The starting design is a nanobody directed at the ATP synthase epsilon chain of Alphaproteobacteria. It sits mainly against the target's strands, with CDR2 at one end of the site and CDR3 at the other. Structures and outcomes here are all computed, and none is measured.

Target: MAETESIFVKILTPEKPFLVKEVSSVEVPAQNGPYLVLPRRAPAMKLLKQGVIVLTEEGKTERYLTTDGVIKIRDNGCTILVKEALNVEDVNLDEIKKRLAVFEEKENRGEPLEAPEIKKKAFLQAAVGYFEKRTVP

Starting design: QVQLVESGGGLVQPRGSLRLSCAASGFTFSEAMMSWYRQAPGKEREMVSTIFIKSGRTNYSDSVKGRFTISRDNAKNTVYLHMNSLKPEDTAVYYCNAEILDGDPWGQGTQVTVSS

The two are predicted to dock like this:
Amino acid sequence: MAETESIFVKILTPEKPFLVKEVSSVEVPAQNGPYLVLPRRAPAMKLLKQGVIVLTEEGKTERYLTTDGVIKIRDNGCTILVKEALNVEDVNLDEIKKRLAVFEEKENRGEPLEAPEIKKKAFLQAAVGYFEKRTVP
Amino acid sequence: QVQLVESGGGLVQPRGSLRLSCAASGFTFSEAMMSWYRQAPGKEREMVSTIFIKSGRTNYSDSVKGRFTISRDNAKNTVYLHMNSLKPEDTAVYYCNAEILDGDPWGQGTQVTVSS
């Protein structure tokens, strides 16, 4: 018989801790492609690109869109460090669109966006895209 | 303030038993993963046992499986390590660790000495 094992995942952002959770597996968008973290993995550190982190617990999945970042893997869990994260299935679309409007108004005034603003705008646009894609009949 | 306070260490004969306690405060106990680690002189700190407080699911290192049992008392915010069939190789400082949303604090450690 197979024993059910778990790992402890933490997702942290500079503004606030985002999530801690016991899960069966974590799939992350590593630079070389999707990487699956399972229990009892050897210690490692990997760079992540912007993409979706998939948490799986008891056959259920949760999906989180994150910026680029890093994952630190230990045998009992992992810590994911990113600048921003959101649950793609529980996004407040109105709030995301309000945040996007700030950048659009600046552009409409002819003011160029700084590099961090460009990245944040792209991340928010990806979030809208994920939400609208999931609601298409 | 986050605190982890270990107790229960001591001197014990081979094949004896001890129970270690780790009292936790200052964080949401139900959301933590709690662990016991140990460090023998000249060796690196190693994981002994882990418990996910919410689910109660446990993990053990191969060296202690079948001899040690980790448990929790949610009412007292405390984890225990029940150590049976102790061997001289189990001699070490035992540390309590918590993995929580905002950090991964450590206790100060409690000495376990198994003399032959």

Numbering runs sequentially along each chain, without an antibody scheme. The binder's M33, F52 and E99 pack on target F8. Its S55 and R57 meet target E22, while E99 forms salt bridges with target K10 and R74. Each round changes the parent, meaning the best design so far.

Should the CDR3 change L101G be avoided? Yes, predicted binding drops, and the parent stays. Leucine packs on target P17, L19 and V20, whereas glycine only grazes the area, probably leaving a hydrophobic patch uncovered. Binder G103 also loses its backbone hydrogen bond to target K10.

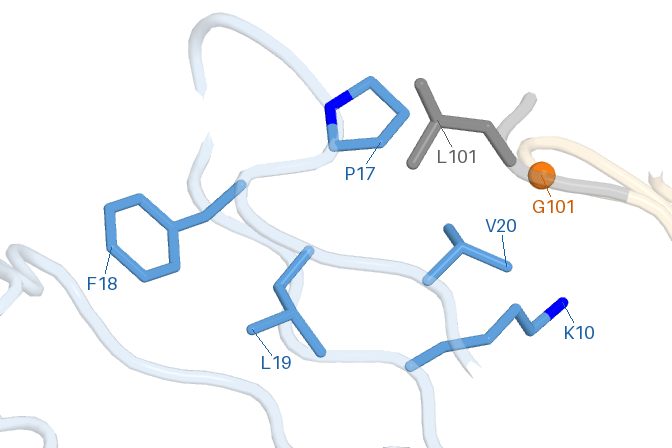
L101G near target K10, P17, L19 and V20, with the old side chain in gray, the new one in orange and target residues in blue. These views use one predicted model apiece and draw its polar contacts as dashes; the text follows the consensus of the predictions, so the two can differ.

How does F52I+L101I change binding? It erodes predicted binding and is not carried forward. In CDR2, isoleucine keeps target F8 and E22 but loses S6 and I7; in CDR3, it keeps target P17 and V20 but loses L19. Reduced packing may outweigh new contacts elsewhere, though neither change is isolated.

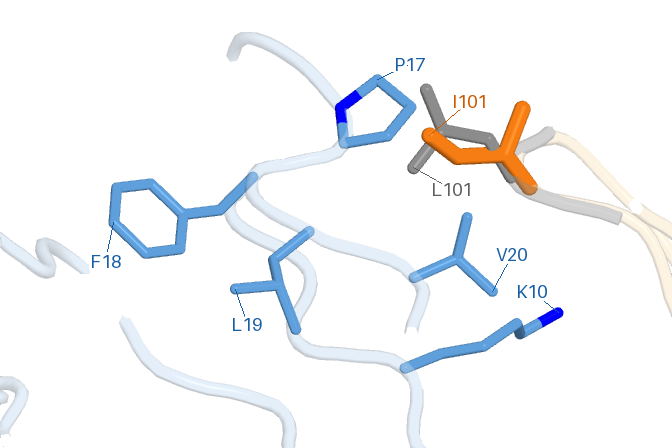
L101I beside target P17, L19 and V20.

Would you keep the F52Y variant or drop it? Drop it; modelled binding suffers. Tyrosine gains a hydrogen bond to the backbone of target S6 but no longer packs on I7. The added hydroxyl may nudge the ring out of a better fit.

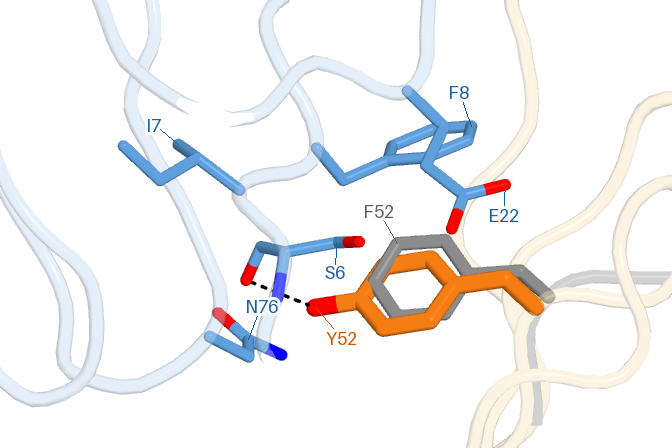
F52Y with target S6, I7, F8 and E22.

Does A32R+I100V+L101R favour binding or disfavour it? The prediction strongly disfavours it, and the parent stands. No reliable pose emerges. In the parent, CDR1's A32 brushes target F8, I100 bonds through its backbone to target K10, and L101 covers a hydrophobic patch. Long, charged arginines plausibly suit these surroundings poorly, but the blame cannot be divided.

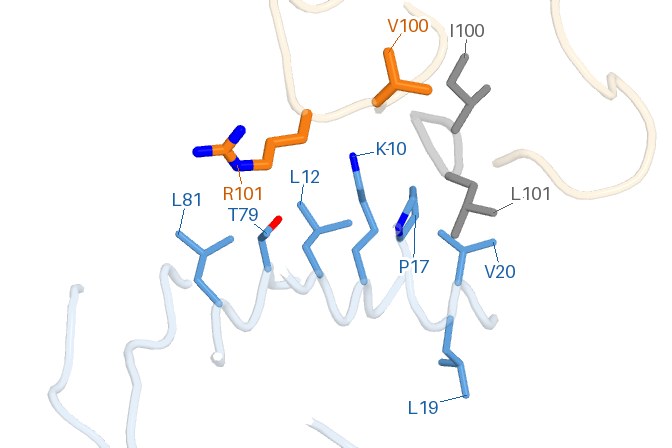
L101R and I100V, laid onto the parent's pose, near target K10, P17, L19 and V20.

Does binding survive R57S intact? No, it is predicted to weaken, so arginine stays. This CDR2 residue packs on target T4, hydrogen-bonds to S6 and forms a salt bridge with E22. The variant's pose is uncertain, but a short, neutral serine is unlikely to do all that.

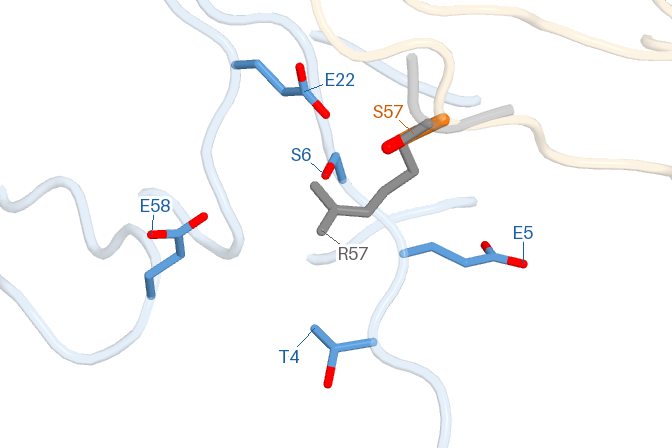
R57S near target T4, S6 and E22.

True or false: S55W+R57F would cost the binder some of its binding. True, and the predicted loss is large, so the pair is discarded. Both original CDR2 residues make polar contacts with target E22. The variant cannot be placed with confidence, perhaps because bulky aromatics are poor partners for that carboxylate.

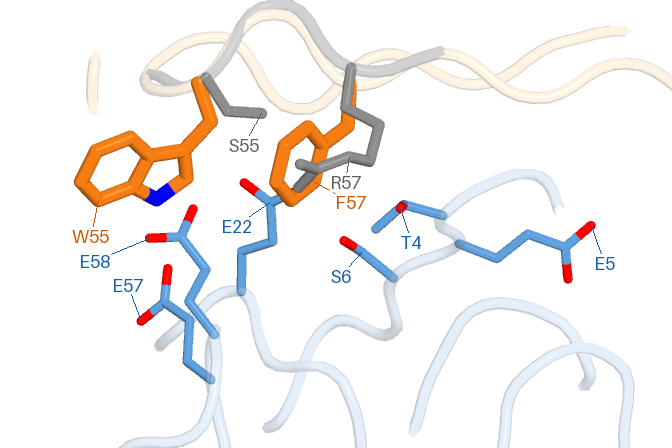
R57F and S55W, laid onto the parent's pose, near target T4, S6 and E22.

Should F52R be avoided? Yes, computed binding falls sharply, and phenylalanine stays. Its ring packs across target S6, I7, F8 and E22, while the arginine variant has no dependable pose. Even with an acidic residue nearby, this spot appears to want a flat, nonpolar surface.

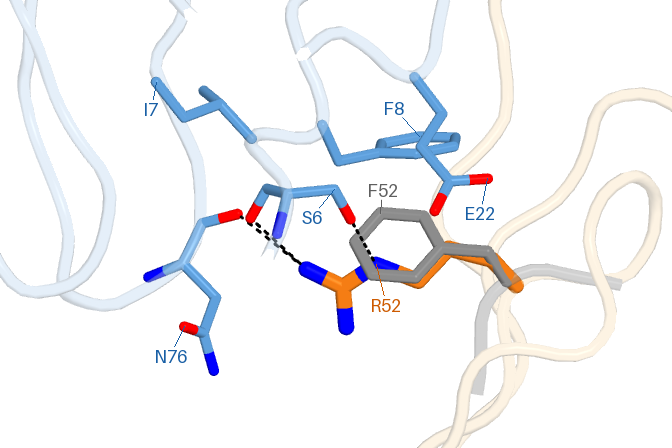
F52R with target S6, I7, F8 and E22.

What does I100A do to binding? It leaves predicted binding about as is, and the parent is retained. Either residue bonds to target K10 through its backbone, suggesting that isoleucine's bulk adds little. Target K10 also trades its hydrogen bond with binder G103 for a salt bridge with binder D104.

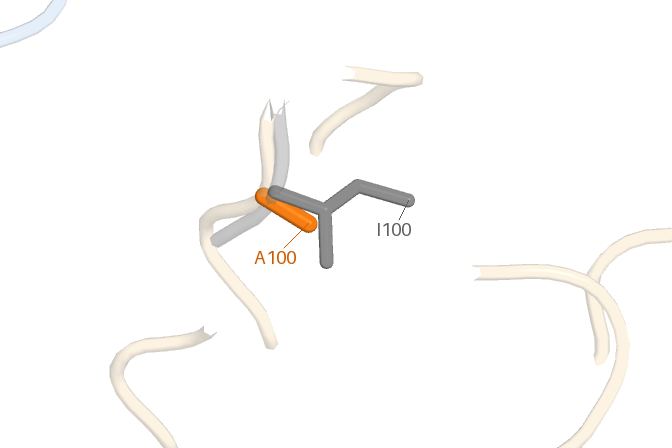
I100A, with no target residue close enough to be drawn.

Would you keep F52W+G103T or drop it? Drop it; predicted binding suffers badly. The parent's F52 packs around target F8, and its G103 backbone bonds to target K10. With both enlarged, no trustworthy pose is found. Crowding at either position could be responsible.

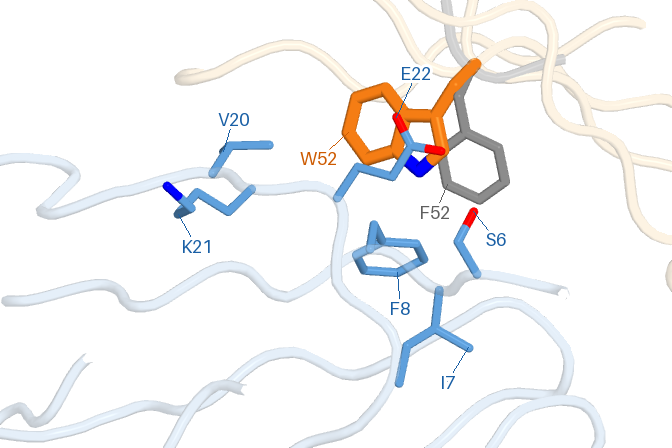
F52W beside target S6, I7, F8 and E22.

Does E31L+N59Q favour binding or disfavour it? The prediction favours it, and this becomes the parent. In CDR1, glutamate skims target F8, and leucine skims both F8 and V20, a nonpolar pair that may suit it better. In CDR2, position 59 shifts its light contact from target E5 and S6 to S6 and N76. Binder S55 and R57 gain backbone-mediated hydrogen bonds to target E22 and T4, respectively, and binder K65 no longer sits near the like charge of target R40. These indirect effects may matter, but neither change can claim the credit.

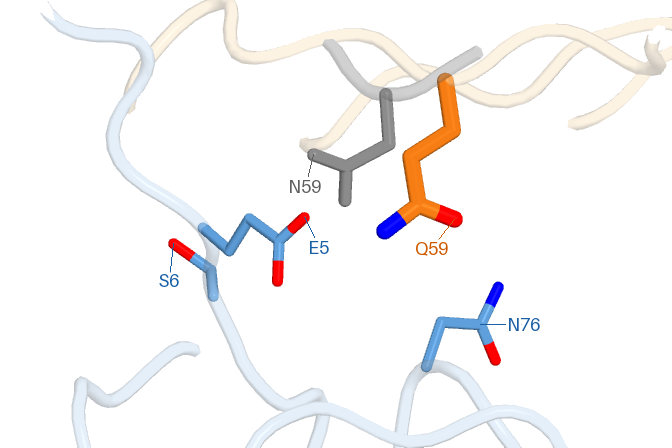
N59Q near target E5, S6 and N76.

Does binding survive G103V intact? No, it weakens greatly in the prediction, so glycine remains. The parent's G103 backbone bonds to target K10, while the variant's placement is unresolved. A branched side chain may crowd the interface or forbid a bend that glycine allows in CDR3.

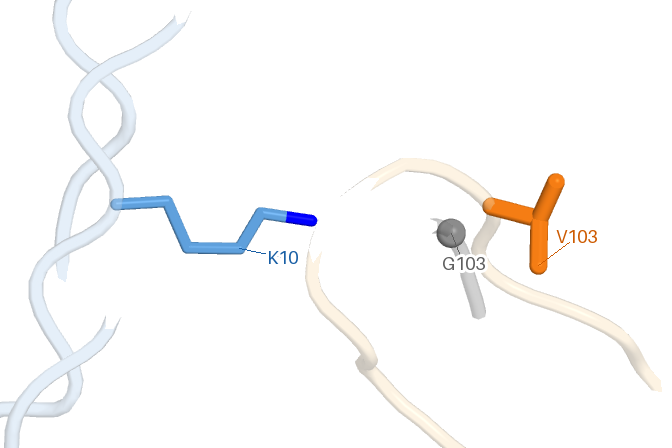
G103V beside target K10.

True or false: I100T would cost the binder some of its binding. False; it gains predicted binding and becomes the parent. Threonine only brushes target K10 and V20, without isoleucine's backbone bond in this model. Binder D104 gains a salt bridge to target K10 as G103 lets go. That same swap accompanied the neutral I100A, so the contacts do not explain the gain.

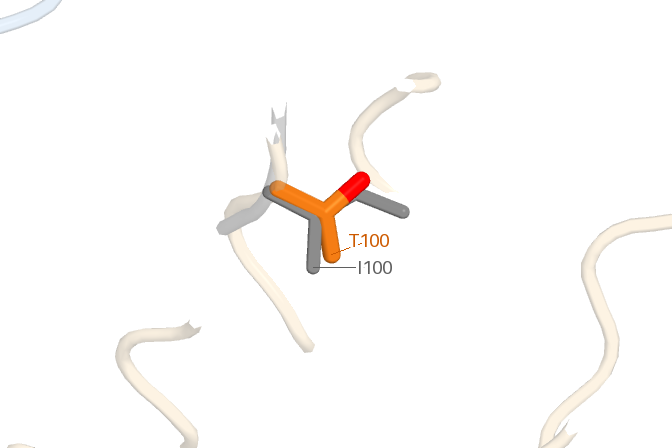
I100T, with no target residue near enough to be drawn.

Should T50Q+L101A+D104E be avoided? As a set, yes: modelled binding drops, and the parent stays. In CDR2, T50 hardly reaches target N76, whereas glutamine hydrogen-bonds to it and to the backbone of D75. Binder Y37 gains bonds to target R74 and D75, but binder M33 and Q59 lose hold of N76. A101 keeps only target P17 from leucine's patch, and E104 preserves the salt bridge to target K10. These mixed contacts identify no single culprit.

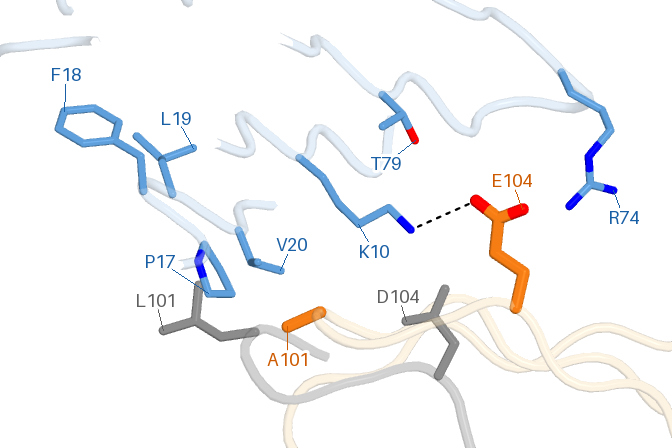
L101A and D104E near target K10, P17, V20 and R74.

How does T50Q+E99Q+L101A change binding? It boosts predicted binding and becomes the parent. Q50 again bonds to target D75 and N76, and A101 again packs only on target P17. The framework's Y37 and M47 gain contacts with target D75. In CDR3, Q99 still packs on target F8 but gives up glutamate's salt bridges to K10 and R74.

This variant differs from the previous one only in having Q99 and D104 instead of E99 and E104. A neutral amide may sit more comfortably against target F8, or the shorter aspartate may fit K10 better; the comparison cannot separate the two.

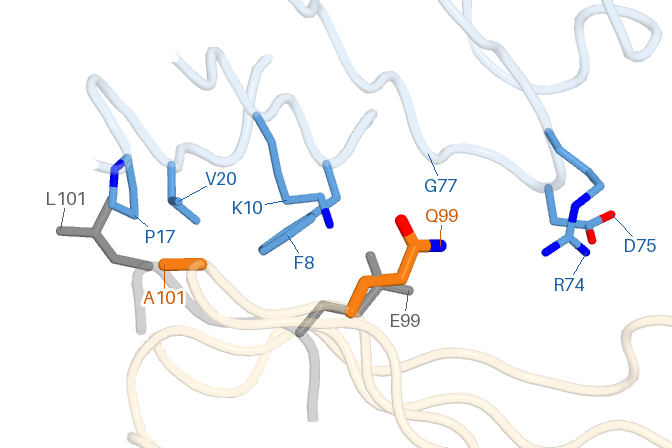
E99Q and L101A near target F8, K10, P17 and R74.

Would you keep F52G+Q99E or drop it? Drop it; computed binding suffers severely, with no convincing pose. Both replaced residues pack on target F8. Since earlier parents tolerate E99, losing the ring at 52 is the likelier cause, though this round does not isolate it.

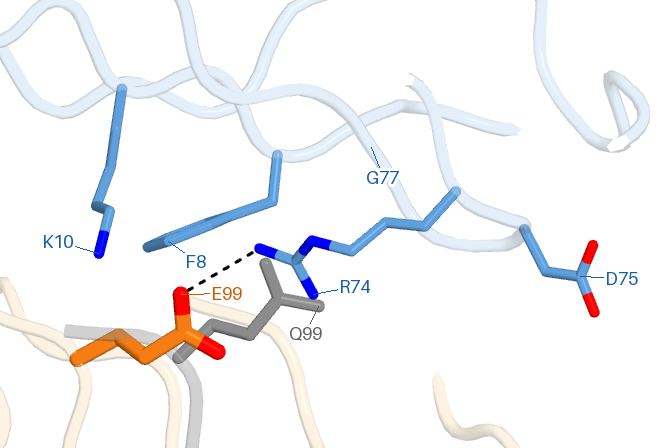
Q99E near target F8, K10 and R74.

Does S55L+R57K+T100N favour binding or disfavour it? The prediction disfavours it heavily, and the parent stands. L55 loses serine's hydrogen bond to target E22. K57 keeps the bonds to target T4 and S6 but merely packs on E22, without the salt bridge. N100 bonds to target K10 through its backbone, as T100 does in this parent, but binder D104 loses its salt bridge there. Binder K65 also returns near target R40. Losing the polar grip on target E22 is a plausible contributor.

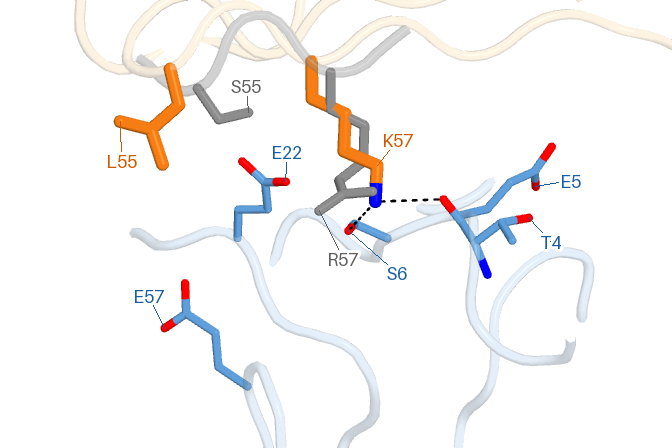
R57K and S55L near target T4, S6 and E22.

The best design overall comes from round 14 and carries E31L+T50Q+N59Q+E99Q+I100T+L101A. Its modelled interface is confident, and it is predicted to bind far better than the start.

Final design: QVQLVESGGGLVQPRGSLRLSCAASGFTFSLAMMSWYRQAPGKEREMVSQIFIKSGRTQYSDSVKGRFTISRDNAKNTVYLHMNSLKPEDTAVYYCNAQTADGDPWGQGTQVTVSS

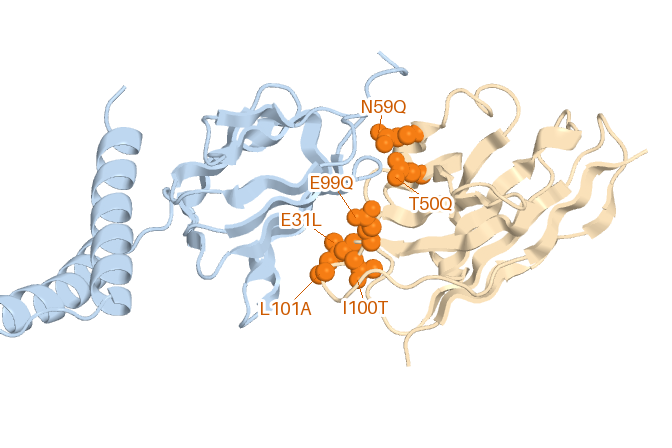
The final complex, with the target in pale blue, the binder in pale orange and side chains that differ from the start as orange spheres.

For this target, the predictions favour a nonpolar core with polar edges. Binder F52 supplies a plain aromatic ring against target S6, I7, F8 and E22, with M33 and Q99 also packing on F8. Beside it, the binder's small hydroxyl at 55 and arginine at 57 hold target E22. The target's D75 and N76 loop takes hydrogen bonds from binder Q50, with Y37 and M47 supporting at D75. Binder Q59 bonds to the backbone of target S6, and binder Y60 and D62 meet target R40.

In CDR3, the predictions favour threonine at 100, glycine at 103 and an aspartate at 104 facing target K10. Position 101 suits a nonpolar side chain on target P17, with alanine sufficient in the final combination. They argue against replacing F52, removing the polar partners of target E22, adding bulk at 103 or stripping 101 to glycine. An extra hydrogen bond or salt bridge does not by itself make a better predicted binder.